Interviewer: The target is a bacterial DUF721 domain-containing protein, or one domain of it: MPFFTVKKVMAQVLKEYNLADDVETCRIFSKWKEIVGERIAEHTNPVRVRERILYVEVDDPLWLAQMKYMKEEILLKIEGMVKGGVIRDIRFFLHHA

The starting design is a 74-residue minibinder: MDEFEIKMRKLLKRMKEALKSGKVEGQSDETLEKLVEKFEILLERYAKASKKAKGKVKREIYSVLEEMIKEARQ

Modelled complex:
């Protein structure tokens, strides 16, 4: 087998865990507070992107209900921060405690 | 241990193996080594964090992952 650089091996490892092709996804997660603001970030946490759907856990049933009405605003902020087409929808769900 | 922590610990093991292999071949990447170290520290904080604080630490972990992805593409 030919030698692989540390960077190439690392890139393959990160791709295996569904991370390498989704820099924009990682940016959404790392910038979540900036996207939704501090108040919402205290009660929400993005957990994964699958098939361009962002899954966000919410810690309070009242906040869960409110987040449904804020979905379009949040999508617009994401489009302003990352490339368009990365996320087509957000699904909010209650975190199991 | 929750699913996120389990996945991240497996990822950490694989990243350390990649770095160790590079050192054996006389290839090292100081930037990636420091990022993996930061990832490990954050994952330990995640494991010890209260339920409320885990979300904040998780976001820091994703920030380090973003840096690693960018560095590995260089």

Where do they meet?

Designer: The binder's first two helices cover a largely nonpolar stretch of the target, from V6 to Y17. Its third helix runs past the target's M10, L19 and V23 toward R27, F29 and W32. All structures and outcomes here are computed by structure prediction, and none is measured.

Interviewer: The first variant is K58R+K70L, in the third helix. K58 only grazes the target's N45, P46 and V47, while K70 sits near its R27. What happens?

Designer: Predicted affinity is much higher, making this the best design so far. R58 hydrogen-bonds to the backbone of the target's P46, and L70 rests against its V23. Arginine's reach and the removal of a repulsive charge may both help, but their shares are unknown.

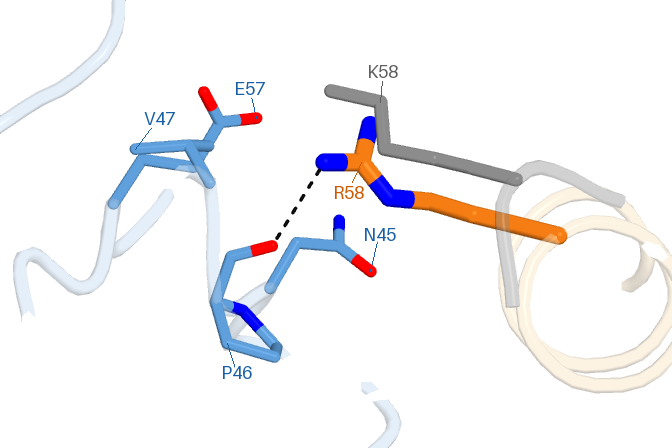
K58R near the target's N45, P46, V47 and E57, with the old side chain gray, the new one orange and target residues blue. Throughout, dashed lines are the polar contacts of just the one model drawn; the description keeps to bonds found in a majority of the models.

Interviewer: Building on that, what about L11F? This first-helix leucine touches the target's Y17.

Designer: The swap is predicted to weaken binding, so leucine stays. The ring reaches the target's V13, L14, Y17 and L19, but the binder's L19 loses the target's M10. Extra bulk may disturb the neighboring fit.

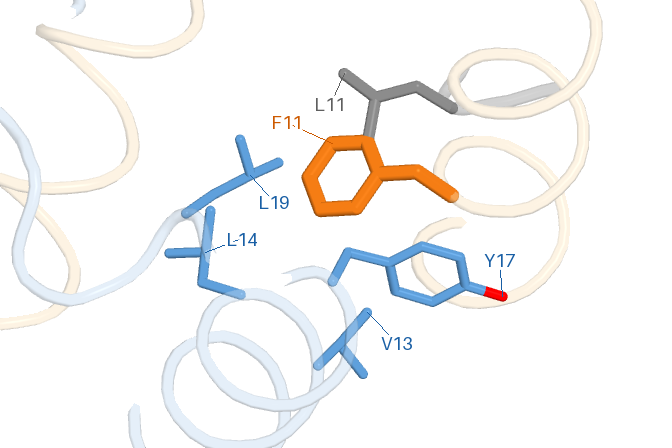
L11F with the target's V13, L14, Y17 and L19.

Interviewer: And A18L+E71K? A18 touches the target's V9, and E71 forms a salt bridge with its K7.

Designer: Predicted affinity falls, and neither is kept. L18 adds the target's M10, but K71 gives up the salt bridge and R58 loses its backbone hydrogen bond. Charge reversal is a plausible cause, though the leucine could contribute.

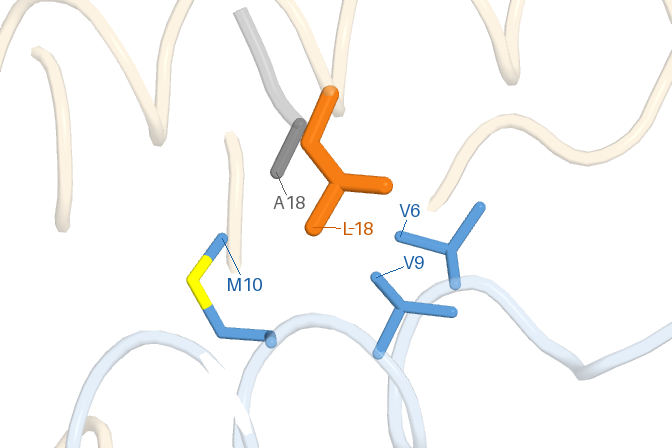
A18L with the target's V6, V9 and M10.

Interviewer: A72 lies against the target's M10 and A11. How does A72M fare?

Designer: It is predicted to bind more weakly, so alanine remains. Methionine also reaches the target's K7 and L14, yet this spot may be too tight to hold it comfortably.

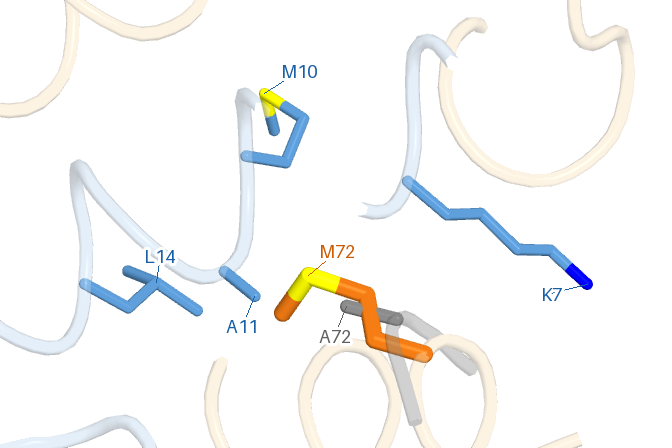
A72M with the target's K7, M10, A11 and L14.

Interviewer: R14 touches the target's V13 and Y17 and pairs with its E16. What does R14K do?

Designer: Predicted affinity is about the same, and R14 stays. Lysine preserves those contacts and the salt bridge, so either long, positive side chain seems to serve.

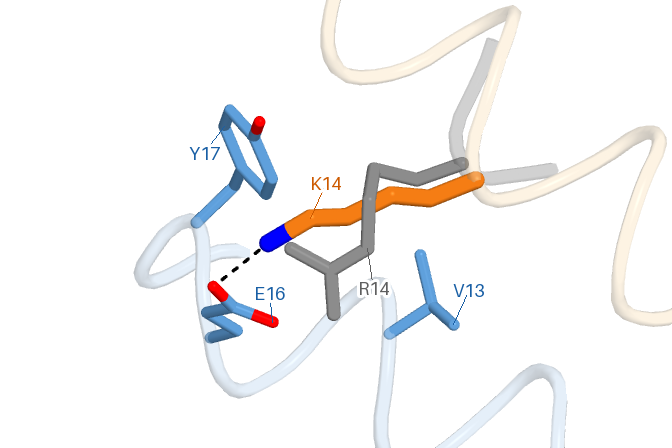
R14K with the target's V13, E16 and Y17.

Interviewer: What about S63G, where the serine just brushes the target's S30?

Designer: Predicted affinity rises, and S63G joins K58R+K70L in the best design so far. Glycine itself makes hardly any contact, but R58 gains the target's V47 and a salt bridge with its E57. The binder's R59 picks up the target's F29 and loses K33. Removing the side chain may let the helix settle differently, despite glycine's usual cost to helix stability.

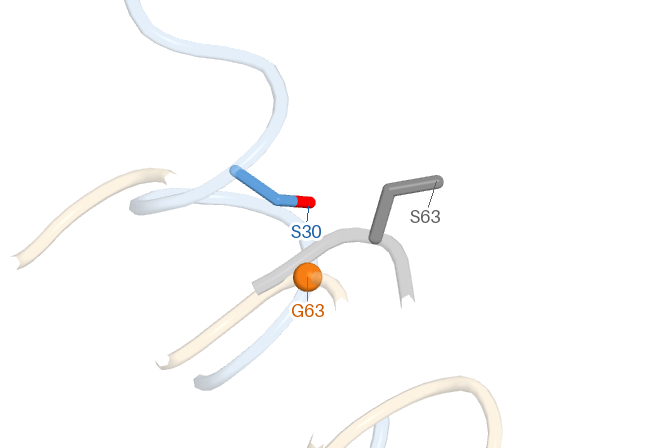
S63G beside the target's S30.

Interviewer: Next door, Y62 lies against the target's C26 and F29. What follows from Y62R?

Designer: Predicted affinity is far lower, and the swap is dropped. The binder's placement becomes too uncertain to describe new contacts. A flexible, charged side chain probably cannot replace an aromatic ring on this nonpolar patch.

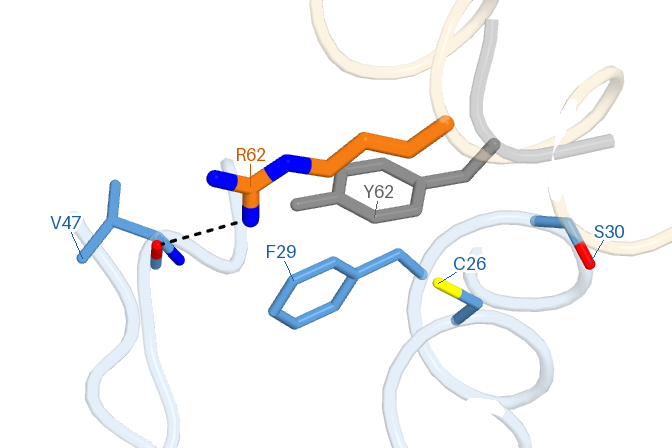
Y62R with the target's C26, F29, S30 and V47.

Interviewer: Consider A18F+E66W. A18 meets the target's V9, while E66 touches its V23, pairs with R27 and hydrogen-bonds to S30.

Designer: The predicted effect is negative, so both are discarded. F18 spreads over the target's F4, V9, Q12 and V13. W66 still touches the target's V23 and R27 but loses both polar bonds. That loss could explain the result, as could bulk at 18, since both variants that enlarge it fare worse.

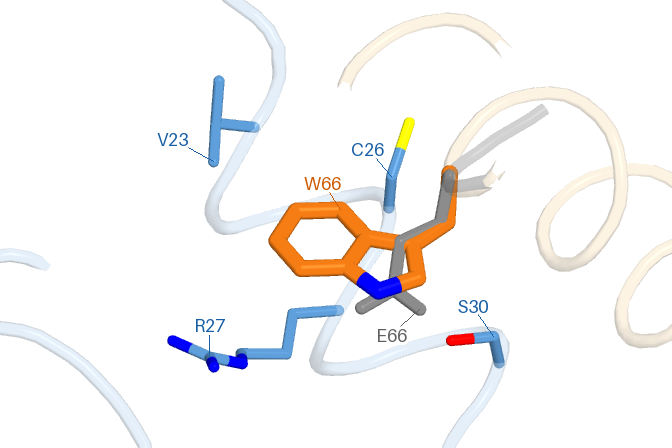
E66W with the target's V23, C26, R27 and S30.

Interviewer: M68 scarcely reaches the target's L14. What about M68I?

Designer: Predicted affinity holds steady, and methionine stays. Isoleucine meets the target's M10, and neighbors gain its L14, but other contacts disappear, including one between the binder's L65 and the target's L19. These changes may cancel.

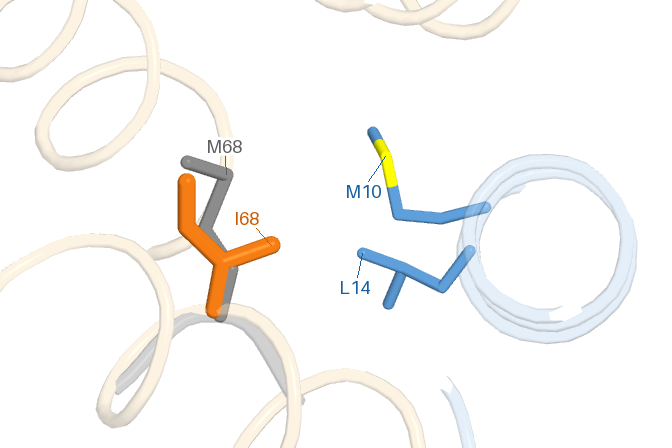
M68I with the target's M10 and L14.

Interviewer: E30, in the second helix, has no lasting contact with the target. Does E30K matter?

Designer: The predicted effect is neutral, and it is not adopted. Lysine stays clear too, presumably leaving the charge reversal little to act on.

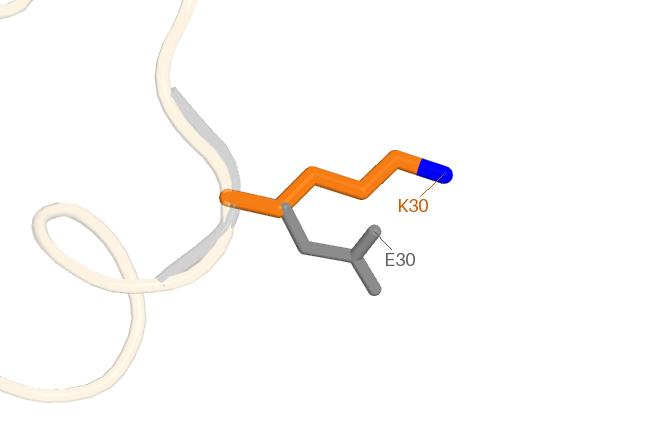
E30K, with no target residue near enough to draw.

Interviewer: Then K7F+K34R. The binder's K7 leans on the target's Y17 and hydrogen-bonds to its backbone, while K34 is off the interface.

Designer: Predicted binding is essentially unchanged, so neither carries forward. F7 still touches the target's Y17, and R34 remains uninvolved. The lost hydrogen bond may be offset by a new backbone one from the binder's K10, and by its D29 pairing with the target's K7.

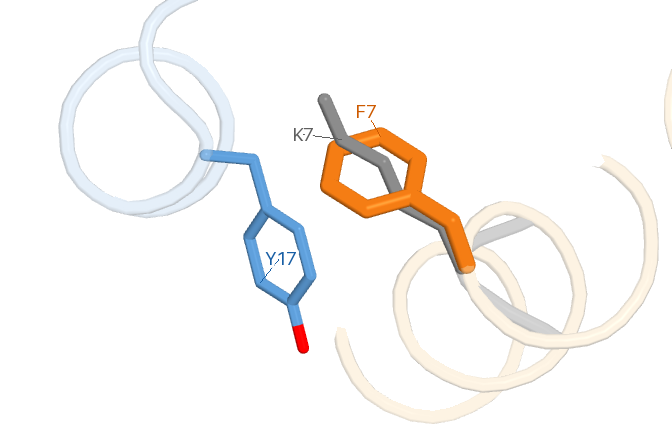
K7F beside the target's Y17.

Interviewer: What about R14K+M15F? R14 meets the target's V13, E16 and Y17, and M15 touches its M10.

Designer: Predicted affinity stays level, and both are set aside. F15 covers the target's M10, V13 and L14, but the binder's L19 loses the target's M10. K14 lacks the salt bridge this time, so that bond may be dispensable, or the ring may compensate.

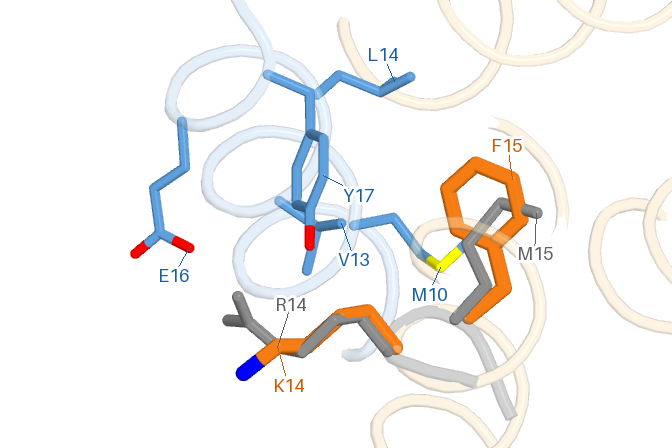
R14K+M15F with the target's M10, V13, L14, E16 and Y17.

Interviewer: In K7F+G22H, the binder's K7 again starts against the target's Y17, and G22 just skims its V6. What happens?

Designer: There is no clear shift in predicted affinity, and neither is retained. F7 keeps touching the target's Y17, while H22 meets its V6 and V9 and hydrogen-bonds to the F4 backbone. Losses in the third helix, at I69 and E71, may balance the gains.

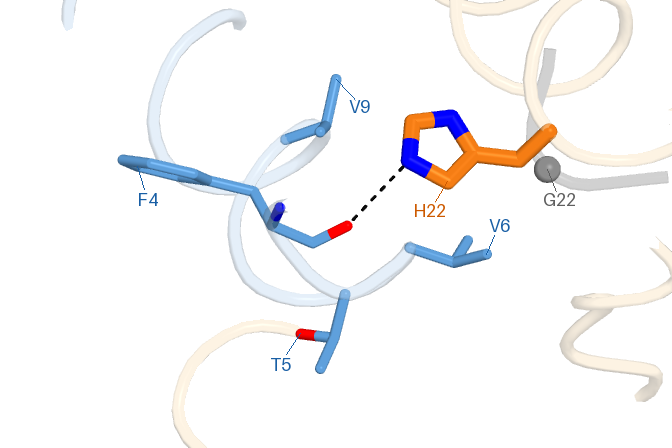
G22H with the target's F4, T5, V6 and V9.

Interviewer: And M15F+K51E? M15 rests on the target's M10, and K51 hardly reaches its A97.

Designer: This is predicted to bind about as tightly, so the best design so far stands. F15 again adds the target's V13 and L14, and E51 touches its A97. The binder's K7 loses its hydrogen bond, perhaps offsetting that packing.

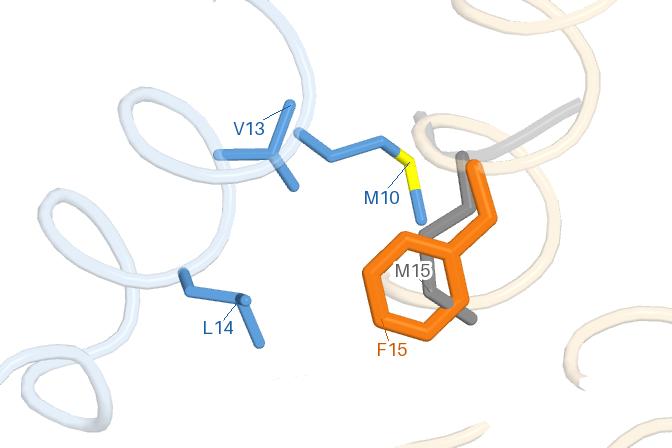
M15F with the target's M10, V13 and L14.

Interviewer: What about M15F+K38E, pairing that same M10-facing methionine with a lysine away from the interface?

Designer: Again the predicted effect is neutral, and neither is kept. E38 stays clear, and F15 covers the same patch. In all three M15F variants, the binder's I69 gains the target's L14 while other contacts vanish, suggesting that the ring mainly redistributes packing.

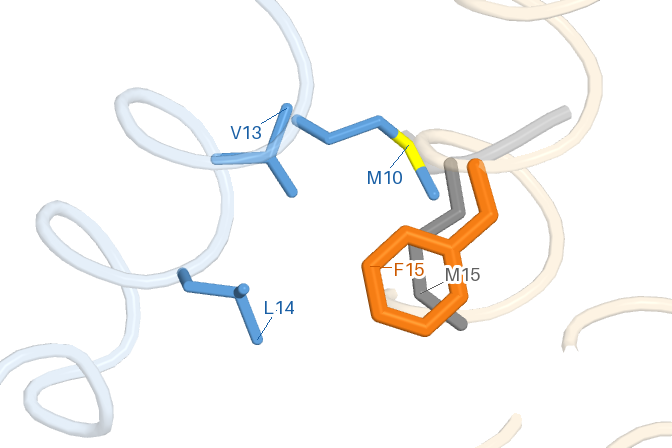
M15F with the target's M10, V13 and L14.

Interviewer: Take Q27N+R58K. Q27, in a loop, grazes the target's F4, T5 and V6. R58 engages its P46, V47 and E57.

Designer: Predicted affinity is lower, so both are dropped. N27 touches the target's F3, but K58 loses its hold on the target. That fits a role for arginine here, though neither swap is isolated.

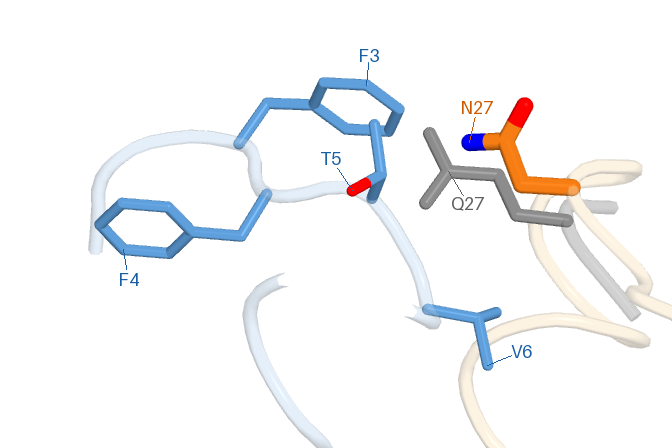
Q27N with the target's F3, F4, T5 and V6.

Interviewer: Which design comes out best overall?

Designer: K58R+K70L+S63G, predicted to bind much more tightly than the start, with a confidently modelled interface. Its sequence is: MDEFEIKMRKLLKRMKEALKSGKVEGQSDETLEKLVEKFEILLERYAKASKKAKGKVRREIYGVLEEMILEARQ

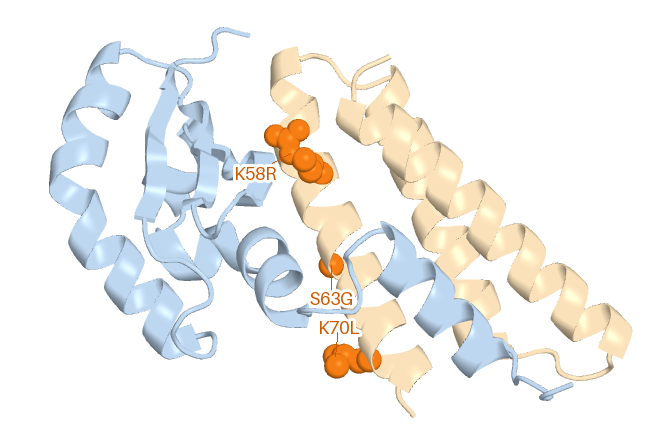
The final complex, with the target pale blue, the binder pale orange and side chains that differ from the start as orange spheres.

Interviewer: So what does this target want from a binder?

Designer: The predictions favor nonpolar cover for the target's V9, M10, Y17, L19 and V23, supplied by the binder's L11, M15, A18, L19, L32, L65, I69 and L70. The clearest single-swap evidence supports tyrosine at 62, against the target's C26 and F29, and glycine at 63. Evidence from paired swaps suggests arginine at 58 for the target's P46 and E57, and glutamates at 66 and 71 for its R27 and K7. Position 14 accepts arginine or lysine.

The predictions argue against arginine at 62 and extra bulk at 11 or 72, and less certainly against bulk at 18 or a positive charge at 70 or 71. Touching more target residues does not by itself raise predicted affinity.